Client: The target is a toxin from Paraglaciecola sp. MB-3u-78, possibly just one domain of it: MKYKLHQEAIEDLKEIGRYTLKHHGKNQRNIYLQGINKHFESLADMPLMGRPRNEIKEGYYSSEYKKHVIFYLIQENFIEVLGVLHETMLPERHL

The starting binder is an antibody Fv: VH: QVQLKESGPGLVAPSQSLSITCTVSGFSLTDYDVHWVRQPPGKGLEWLGVIYDDDDTKYNSALMSRVSISKDNSKSQVFLKMKSLQTDDTAMYYCARLDIRRTYYSEYEEYWGQGTSVTVSS VL: QAVVTQESALTTSPGETVTLTCRSSTGAVGILHSANWVQEKPDHLFTGLIGGISNRFPGVPARFSGSLIGDKAALTITGAQTEDEAIYFCALRYNGQYVFGGGTKLTVL

Predicted structure:
Amino acid sequence: MKYKLHQEAIEDLKEIGRYTLKHHGKNQRNIYLQGINKHFESLADMPLMGRPRNEIKEGYYSSEYKKHVIFYLIQENFIEVLGVLHETMLPERHL
Amino acid sequence: QVQLKESGPGLVAPSQSLSITCTVSGFSLTDYDVHWVRQPPGKGLEWLGVIYDDDDTKYNSALMSRVSISKDNSKSQVFLKMKSLQTDDTAMYYCARLDIRRTYYSEYEEYWGQGTSVTVSS
Amino acid sequence: QAVVTQESALTTSPGETVTLTCRSSTGAVGILHSANWVQEKPDHLFTGLIGGISNRFPGVPARFSGSLIGDKAALTITGAQTEDEAIYFCALRYNGQYVFGGGTKLTVL
Repeated sequence: MKYKLHQEAIEDLKEIGRYTLKHHGKNQRNIYLQGINKHFESLADMPLMGRPRNEIKEGYYSSEYKKHVIFYLIQENFIEVLGVLHETMLPERHL
Repeated sequence: QVQLKESGPGLVAPSQSLSITCTVSGFSLTDYDVHWVRQPPGKGLEWLGVIYDDDDTKYNSALMSRVSISKDNSKSQVFLKMKSLQTDDTAMYYCARLDIRRTYYSEYEEYWGQGTSVTVSS
Repeated sequence: QAVVTQESALTTSPGETVTLTCRSSTGAVGILHSANWVQEKPDHLFTGLIGGISNRFPGVPARFSGSLIGDKAALTITGAQTEDEAIYFCALRYNGQYVFGGGTKLTVL
């Protein structure tokens, strides 16, 4: 199964790239973005490894990668990555 | 101490172009994004666009044909340019260091300039 | 084009709890919209309050809190004070762009 990035997820990855480059340097940015992309591939191969998040919206799934949480939908032949948020943006982070 | 200060022409004739300069202090433009927002008289806020720390830009889709944002990092200045002004472009114009990110954690900080009034009138 | 809707006006009294809401024309407001709240006082004095739905900016009093309630983002002022009389704007994120609501005029009597 393949993955596709929603436009908002593309914007999130750009934002992550700018932040990581500035604070951790080019090498760490490349390692981190490559790791996220590998995690997208893993999710595409095993879509049910993520956690159902129907409390946020019906059909949503999430999966953690280090400090980030990936939100996605499972489609017929691919997963659709909706966004990549920092863990501090989740409501349960404050519980 | 973080400060942003807008400087603009005050009065502009219809169909002309607008140039506003935002001078920042207390931070480097290579470290933070700067946004432009306007508020027409008696109305709400309208986001115009952003220039990122890496010089990339993003604009309000409804205005992107008329709006341009650039900067000079060494002078700590951000520039807003708009062309083909009409009377409904009359507004207070602000530059701001907004915190609208969702992908990384740091101390949340938001700073607004005092604004500059622009009137589009013949 | 997304439209962000807020109450045009609300009235409260000192010590009361008041909740302002922020709705999206595209559907339920969720984590991915990253709701942001800003306060405007006379003369055009803007102060950021909340970012990322619930994160208070430094120096913002603890009586201000942000949340999701039902299909809306919400700003709650617990124990309103007379100096809280202001206009409150929310903003929602769409594809890296930012859309403000029309603002809520809060009166504290």

Where does it sit?

Consultant: Numbering runs sequentially along each chain, with HC for heavy and LC for light. CDR-H2 faces target E11, R18 and K22 on a helix. CDR-H3 reaches from that helix to the strand carrying L85 and H86. CDR-L1 covers a hydrophobic patch around target I56, Y60 and F71, while CDR-L3 meets the helix's acidic residues. All structures and outcomes here are computed predictions, not measurements. Each design is compared with the reference, the best so far.

Client: Determine whether binding rises after HC T30S/Y52I/D53N.

Consultant: No, it is predicted to fall. Position 30 loses a faint touch on target K22, and isoleucine still rests against target R18. Neutralizing HC D53 removes its salt bridge to K22, a plausible cost, though not isolated here.

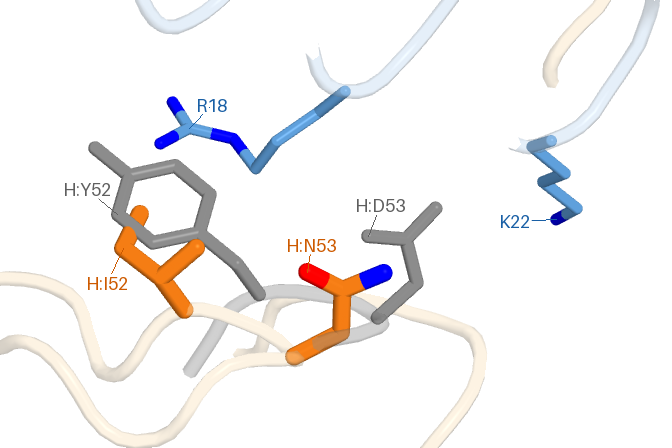
HC Y52I/D53N beside target R18 and K22, with old side chains gray, new ones orange and target residues blue. These views use one predicted model apiece and draw its polar contacts as dashes; the text follows the consensus of the predictions, so the two can differ.

Client: If LC Y94S goes in, is the complex more or less stable?

Consultant: More stable, by prediction, so this becomes the reference. The CDR-L3 tyrosine only grazes target E8, whereas serine makes a backbone hydrogen bond to it. The smaller residue may let the loop settle closer, although LC N95 leaves target Q7.

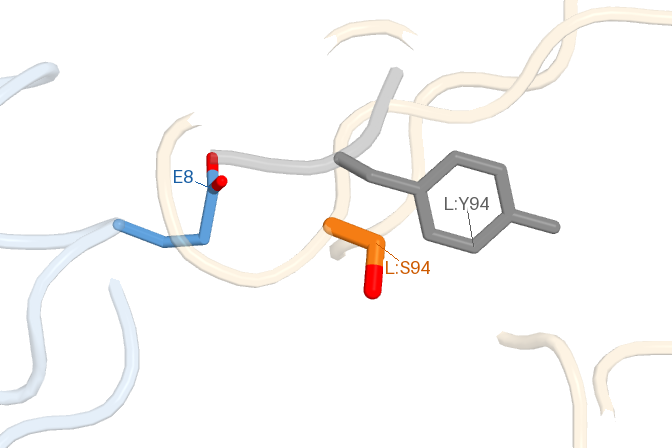
LC Y94S beside target E8.

Client: Tell me whether HC K58N/Y104L/Y108D with LC L32Y gains or loses affinity.

Consultant: It loses a great deal of predicted affinity. The HC gives up its K58 salt bridge to target E11, and packing on target E15 and M89 from positions 104 and 108. LC L32 nestles among target Y60, F71, L82 and L85; tyrosine keeps only Y60, perhaps being too bulky.

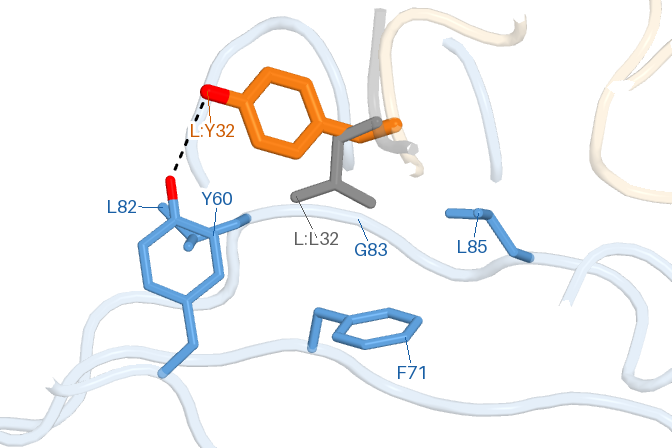
LC L32Y with target Y60, F71, L82, G83 and L85.

Client: Does HC D56S with LC N55Y/S94Y/Q97L sacrifice binding strength?

Consultant: Yes, heavily, in the prediction. LC Y55 adds hydrogen bonds to target T88 and H94, but restoring LC Y94 undoes the earlier gain and its bond to target E8. HC 56 and LC 97 lose only marginal contacts.

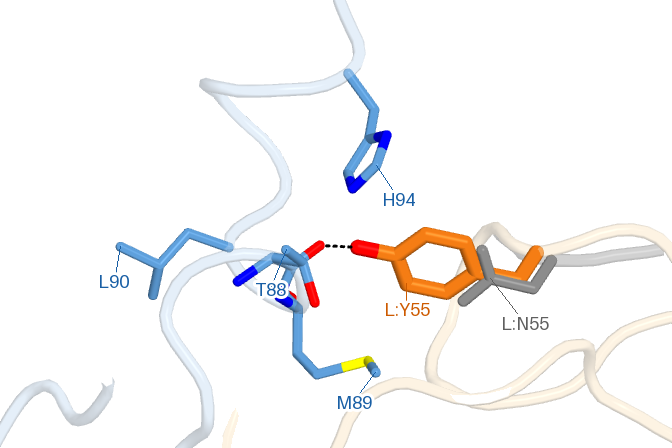
LC N55Y near target T88, M89, L90 and H94.

Client: Does binding rise after HC Y52Q with LC I31M/R93N/S94R?

Consultant: No, predicted binding falls. HC Q52 stays on target R18, and LC M31 trades target L85 for F71 and M89. LC R94 pairs with target E8, which may not replace the salt bridges from LC R93 to target E8, D12 and E15.

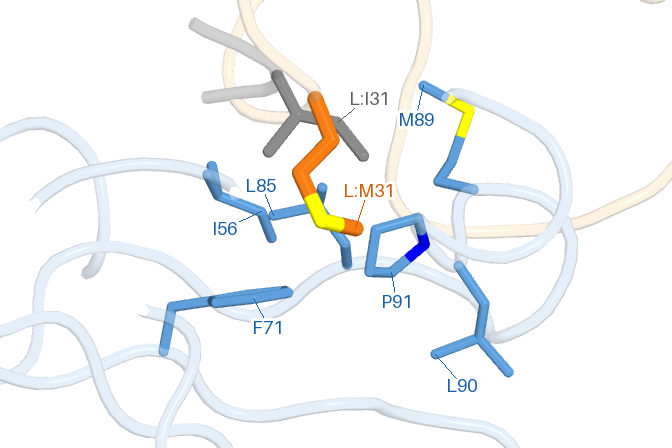
LC I31M among target I56, F71, L85 and M89 to P91.

Client: With HC Y52D, is the complex more or less stable?

Consultant: Less stable, as modelled. Aspartate forms a salt bridge with target R18, but the ring's packing disappears, and HC R102 and T103 lose backbone hydrogen bonds to target E15. Charge pairing apparently cannot replace the tyrosine's fit.

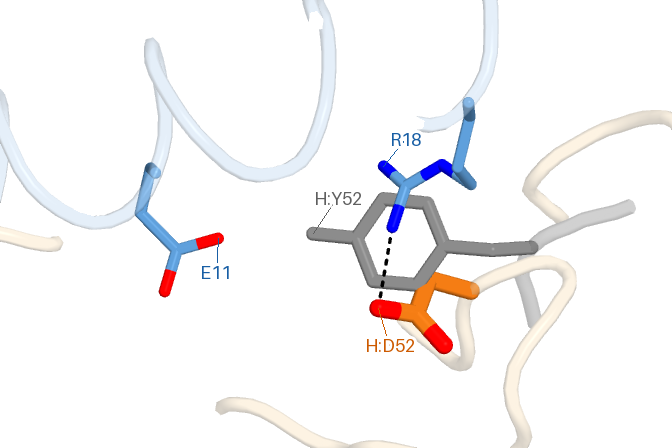
HC Y52D with target E11 and R18.

Client: Does HC D56R/R101Q with LC R93G gain or lose affinity?

Consultant: It is predicted to lose a lot. The pose shifts, taking CDR-H2 off target R18 and K22. HC R56 pairs with target E11 but sits near the like-charged K14. HC Q101 lies against target E15, while LC G93 has no side chain to pair with the acidic patch.

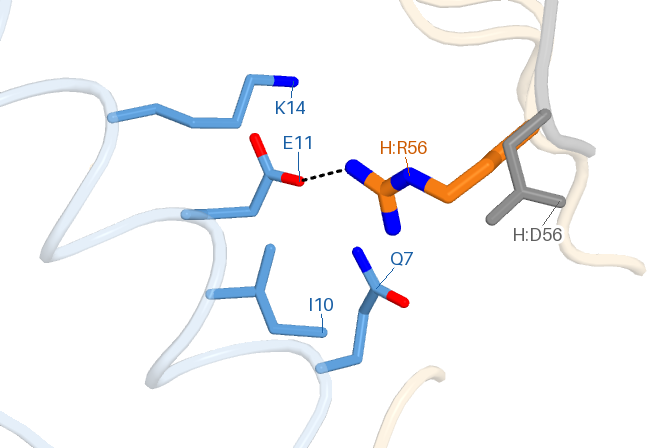
HC D56R near target Q7, I10, E11 and K14, with the old binder laid onto the new pose.

Client: Does HC Y32P/R101T with LC I31P sacrifice strength?

Consultant: No, predicted strength improves, making this the reference. HC T101 turns a glancing contact with target E15 into a hydrogen bond, and HC P32 just brushes target K22. LC P31 keeps target I56 and L90 but loses L85 and P91. The prolines might stiffen their loops, but no substitution can be credited alone.

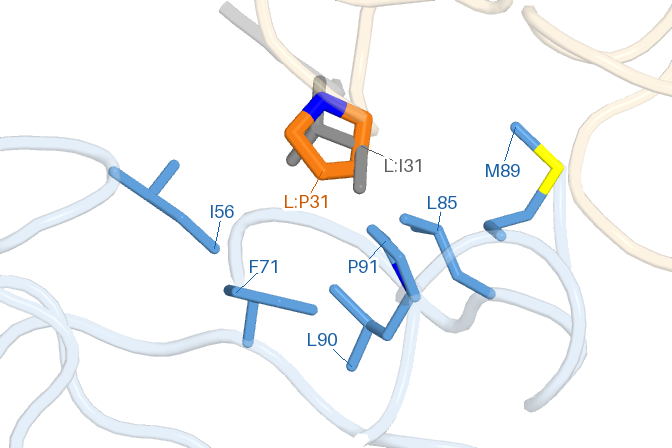
LC I31P among target I56, F71, L85 and M89 to P91.

Client: Determine whether binding rises after LC P31E.

Consultant: No, it falls in the prediction. Glutamate keeps the proline's packing and adds a salt bridge to target R93, while HC R102 and LC I53 leave target M89. The contacts don't clearly explain the loss.

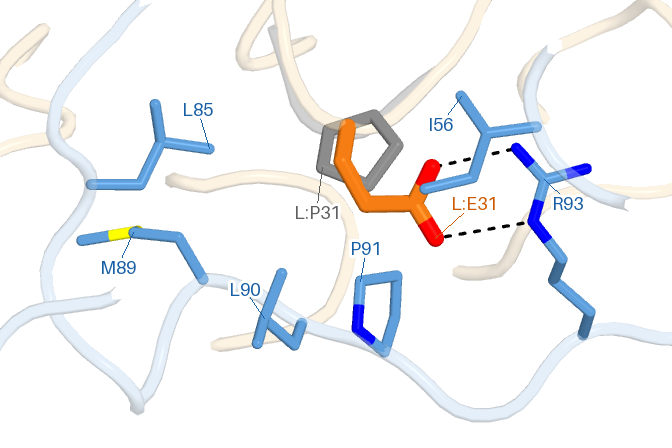
LC P31E near target I56, L85, M89 to P91 and R93.

Client: Would HC T30Q with LC S34V/G52I make the complex more or less stable?

Consultant: Less stable, computationally. HC 30 still only grazes target K22. Both larger LC side chains now press on target M89, yet CDR-L1 loses target L90 and Y60, and HC Y105 loses T88. The bulk may displace neighbors.

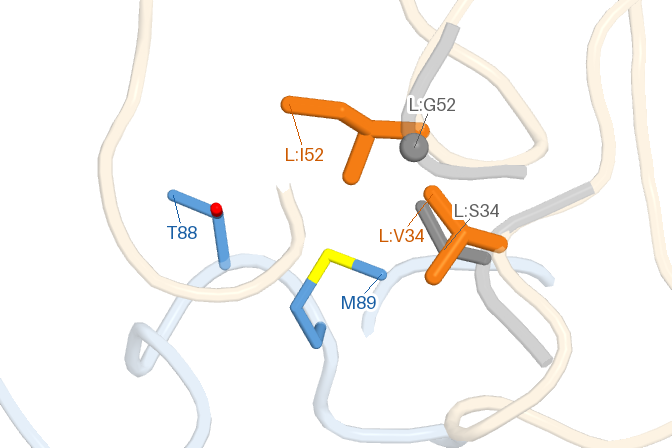
LC S34V/G52I beside target T88 and M89.

Client: Tell me whether HC R102P/Y105F with LC L32Y gains or loses affinity.

Consultant: Predicted affinity drops sharply, and no reliable pose emerges. Proline lacks the charge HC R102 offers target E8 and D12, and the backbone NH available for pairing with H86. HC 105 loses its hydroxyl near target T88, and LC L32Y again enlarges a well-packed residue, so blame is uncertain.

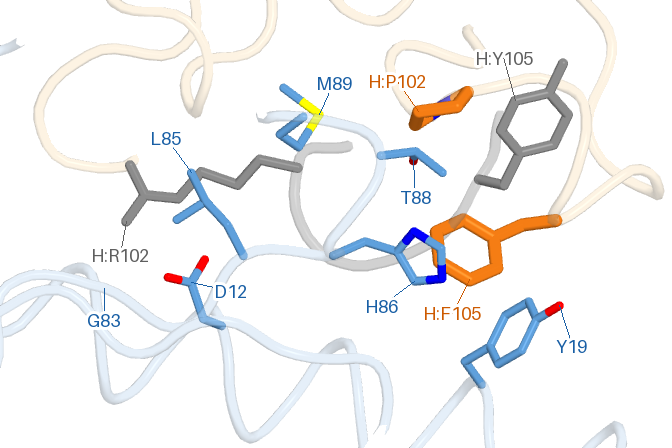
HC R102P/Y105F laid onto the earlier pose, near target D12, Y19, L85, H86 and T88.

Client: Does HC Y104W/Y105D/Y108S sacrifice strength?

Consultant: Yes, predicted strength declines. Tryptophan spreads from target Y19 onto I16, T20, H68 and H86, aspartate stays against T88, and serine loses faint touches on K22 and H23. Broader contact is no guarantee, and the cause is unclear.

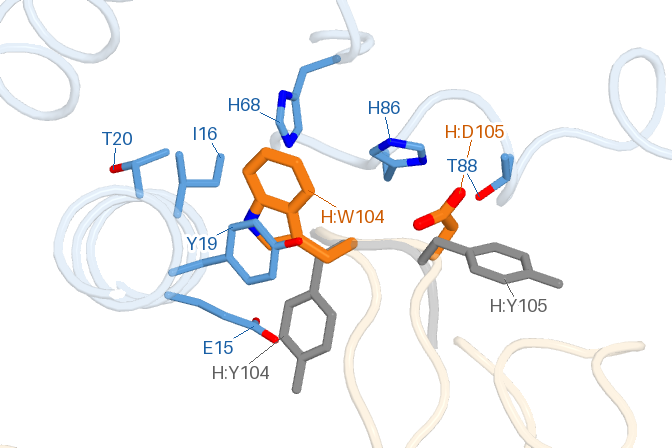
HC Y104W/Y105D near target I16, Y19, T20, H68, H86 and T88.

Client: Does binding rise after HC Y105P?

Consultant: No, the prediction stays flat, and the reference stands. Packing moves from target T88 to H86, suggesting the aromatic ring is dispensable.

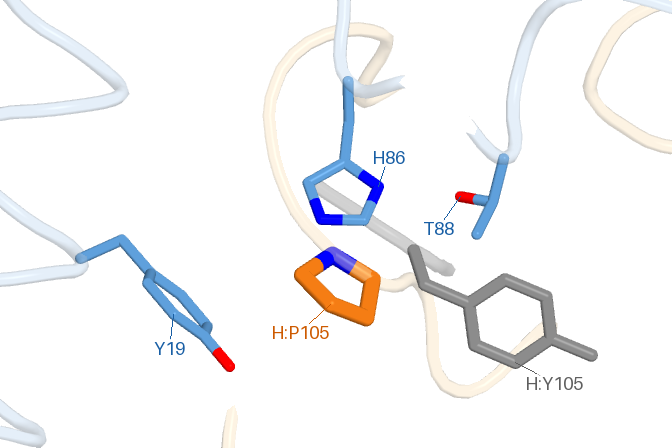
HC Y105P with target Y19, H86 and T88.

Client: If HC T101R/Y105P/Y108E and LC P31E go in, is the complex more or less stable?

Consultant: More stable, by prediction, and it becomes the reference. HC R101 packs against target E15 instead of hydrogen bonding, P105 meets target H86, and E108 makes no lasting contact. LC E31 pairs with target R93. HC Y104 also gains target I16 and H68. Separately, LC P31E fares worse and HC Y105P is neutral, so the gain presumably involves the other substitutions or the combination.

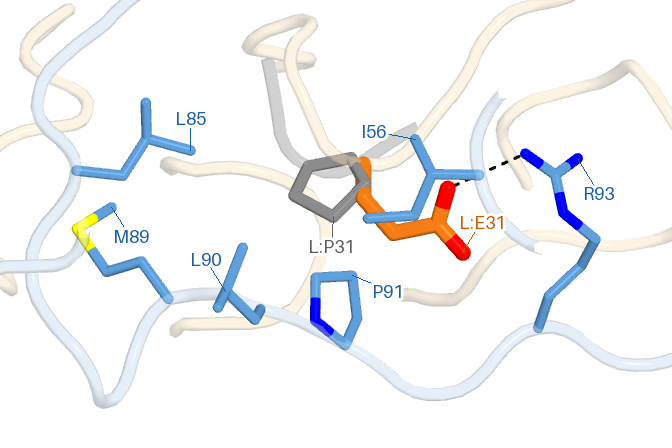
LC P31E beside target I56, L85, M89 to P91 and R93.

Client: Does HC R102W with LC I53Y/N55F gain or lose affinity?

Consultant: It loses substantially, as computed. Tryptophan keeps the backbone pairing with target H86, but reduces the D12 salt bridge to a hydrogen bond and drops the bond to L82. That may outweigh the CDR-L2 rings, with Y53 still on target P91 and F55 now against T88 and M89.

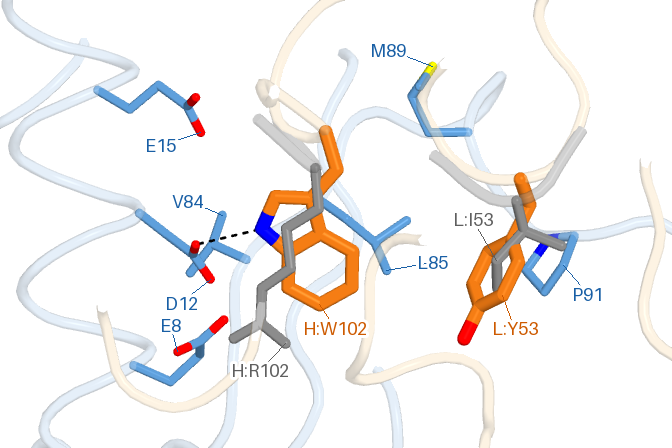
HC R102W and LC I53Y near target E8, D12, E15, L85, M89 and P91.

Client: Does HC D31I sacrifice strength?

Consultant: No, predicted strength is preserved, and the reference stays. The packing and backbone hydrogen bond to target K22 vanish, so this CDR-H1 contact seems to matter little.

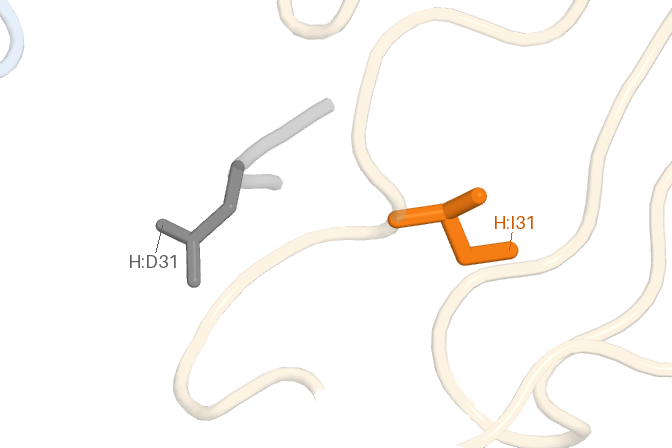
HC D31I, with the old binder laid onto the new pose and no target residue close enough to draw.

Client: Determine whether binding rises after HC Y52F/D56N/P105D.

Consultant: No, it is expected to fall. Phenylalanine stays on target R18, and D105 gains hydrogen bonds to target H86 and T88. However, neutralizing HC D56 removes salt bridges to target K14 and R18, a plausible cost.

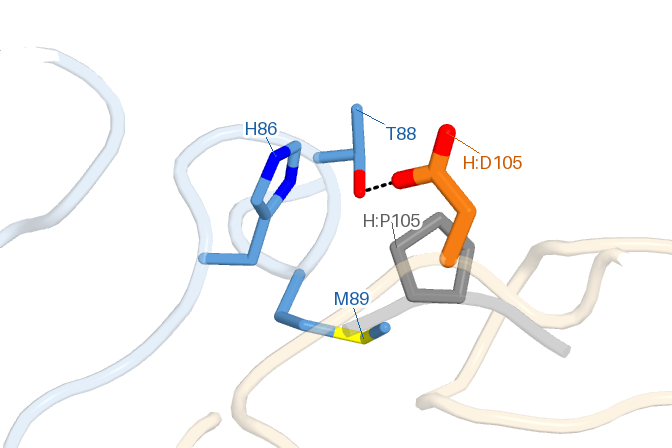
HC P105D beside target H86, T88 and M89.

Client: With HC D53T and LC G30A/R93S, is the complex more or less stable?

Consultant: About equally stable in the prediction, so the reference holds. HC 53 and LC 30 remain marginal. LC S93 abandons the salt bridges to target E8, D12 and E15, while HC R102 picks up E8, perhaps compensating. Earlier losses therefore cannot simply be blamed on removing LC R93.

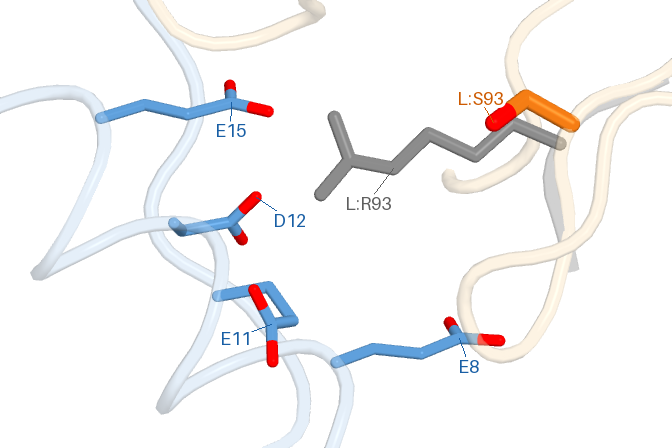
LC R93S near target E8, E11, D12 and E15.

Client: Which design is best overall?

Consultant: The one carrying HC Y32P/Y105P/Y108E and LC I31E/Y94S, with HC R101 restored. It has a confident modelled interface and far better predicted binding than the start: VH: QVQLKESGPGLVAPSQSLSITCTVSGFSLTDPDVHWVRQPPGKGLEWLGVIYDDDDTKYNSALMSRVSISKDNSKSQVFLKMKSLQTDDTAMYYCARLDIRRTYPSEEEEYWGQGTSVTVSS VL: QAVVTQESALTTSPGETVTLTCRSSTGAVGELHSANWVQEKPDHLFTGLIGGISNRFPGVPARFSGSLIGDKAALTITGAQTEDEAIYFCALRSNGQYVFGGGTKLTVL

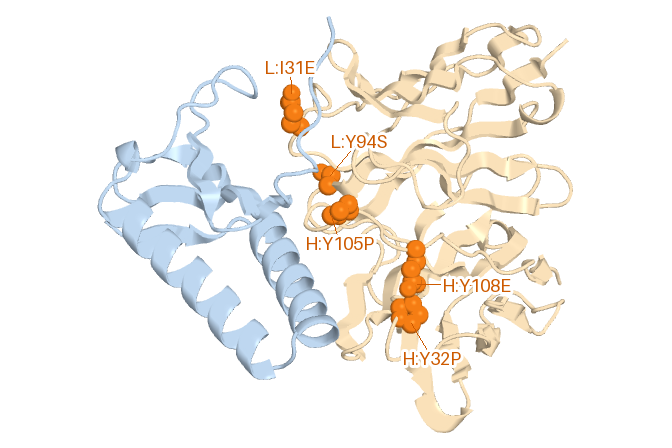
The final complex, target pale blue and binder pale orange, with side chains that differ from the start as orange spheres.

Client: What does this target want from a binder?

Consultant: The predictions favor matching both charged stretches of its helix: HC R102 at target D12, HC K58 at E11, and acidic HC D54 and D56 facing R18 and K14. They favor HC Y52 against target R18, HC T103 and Y104 along E15 to Y19, and LC L32 in the hydrophobic patch. Much of this evidence comes from combined substitutions; the clearest single results support tyrosine over aspartate at HC 52 and a small serine at LC 94.

HC 31 and 105 tolerate some change, while glutamate at LC 31 depends on context. The predictions discourage replacing HC R102, removing the charge at HC 56, enlarging LC 32 and crowding target M89. A new salt bridge or extra packing is not enough if the surrounding fit suffers.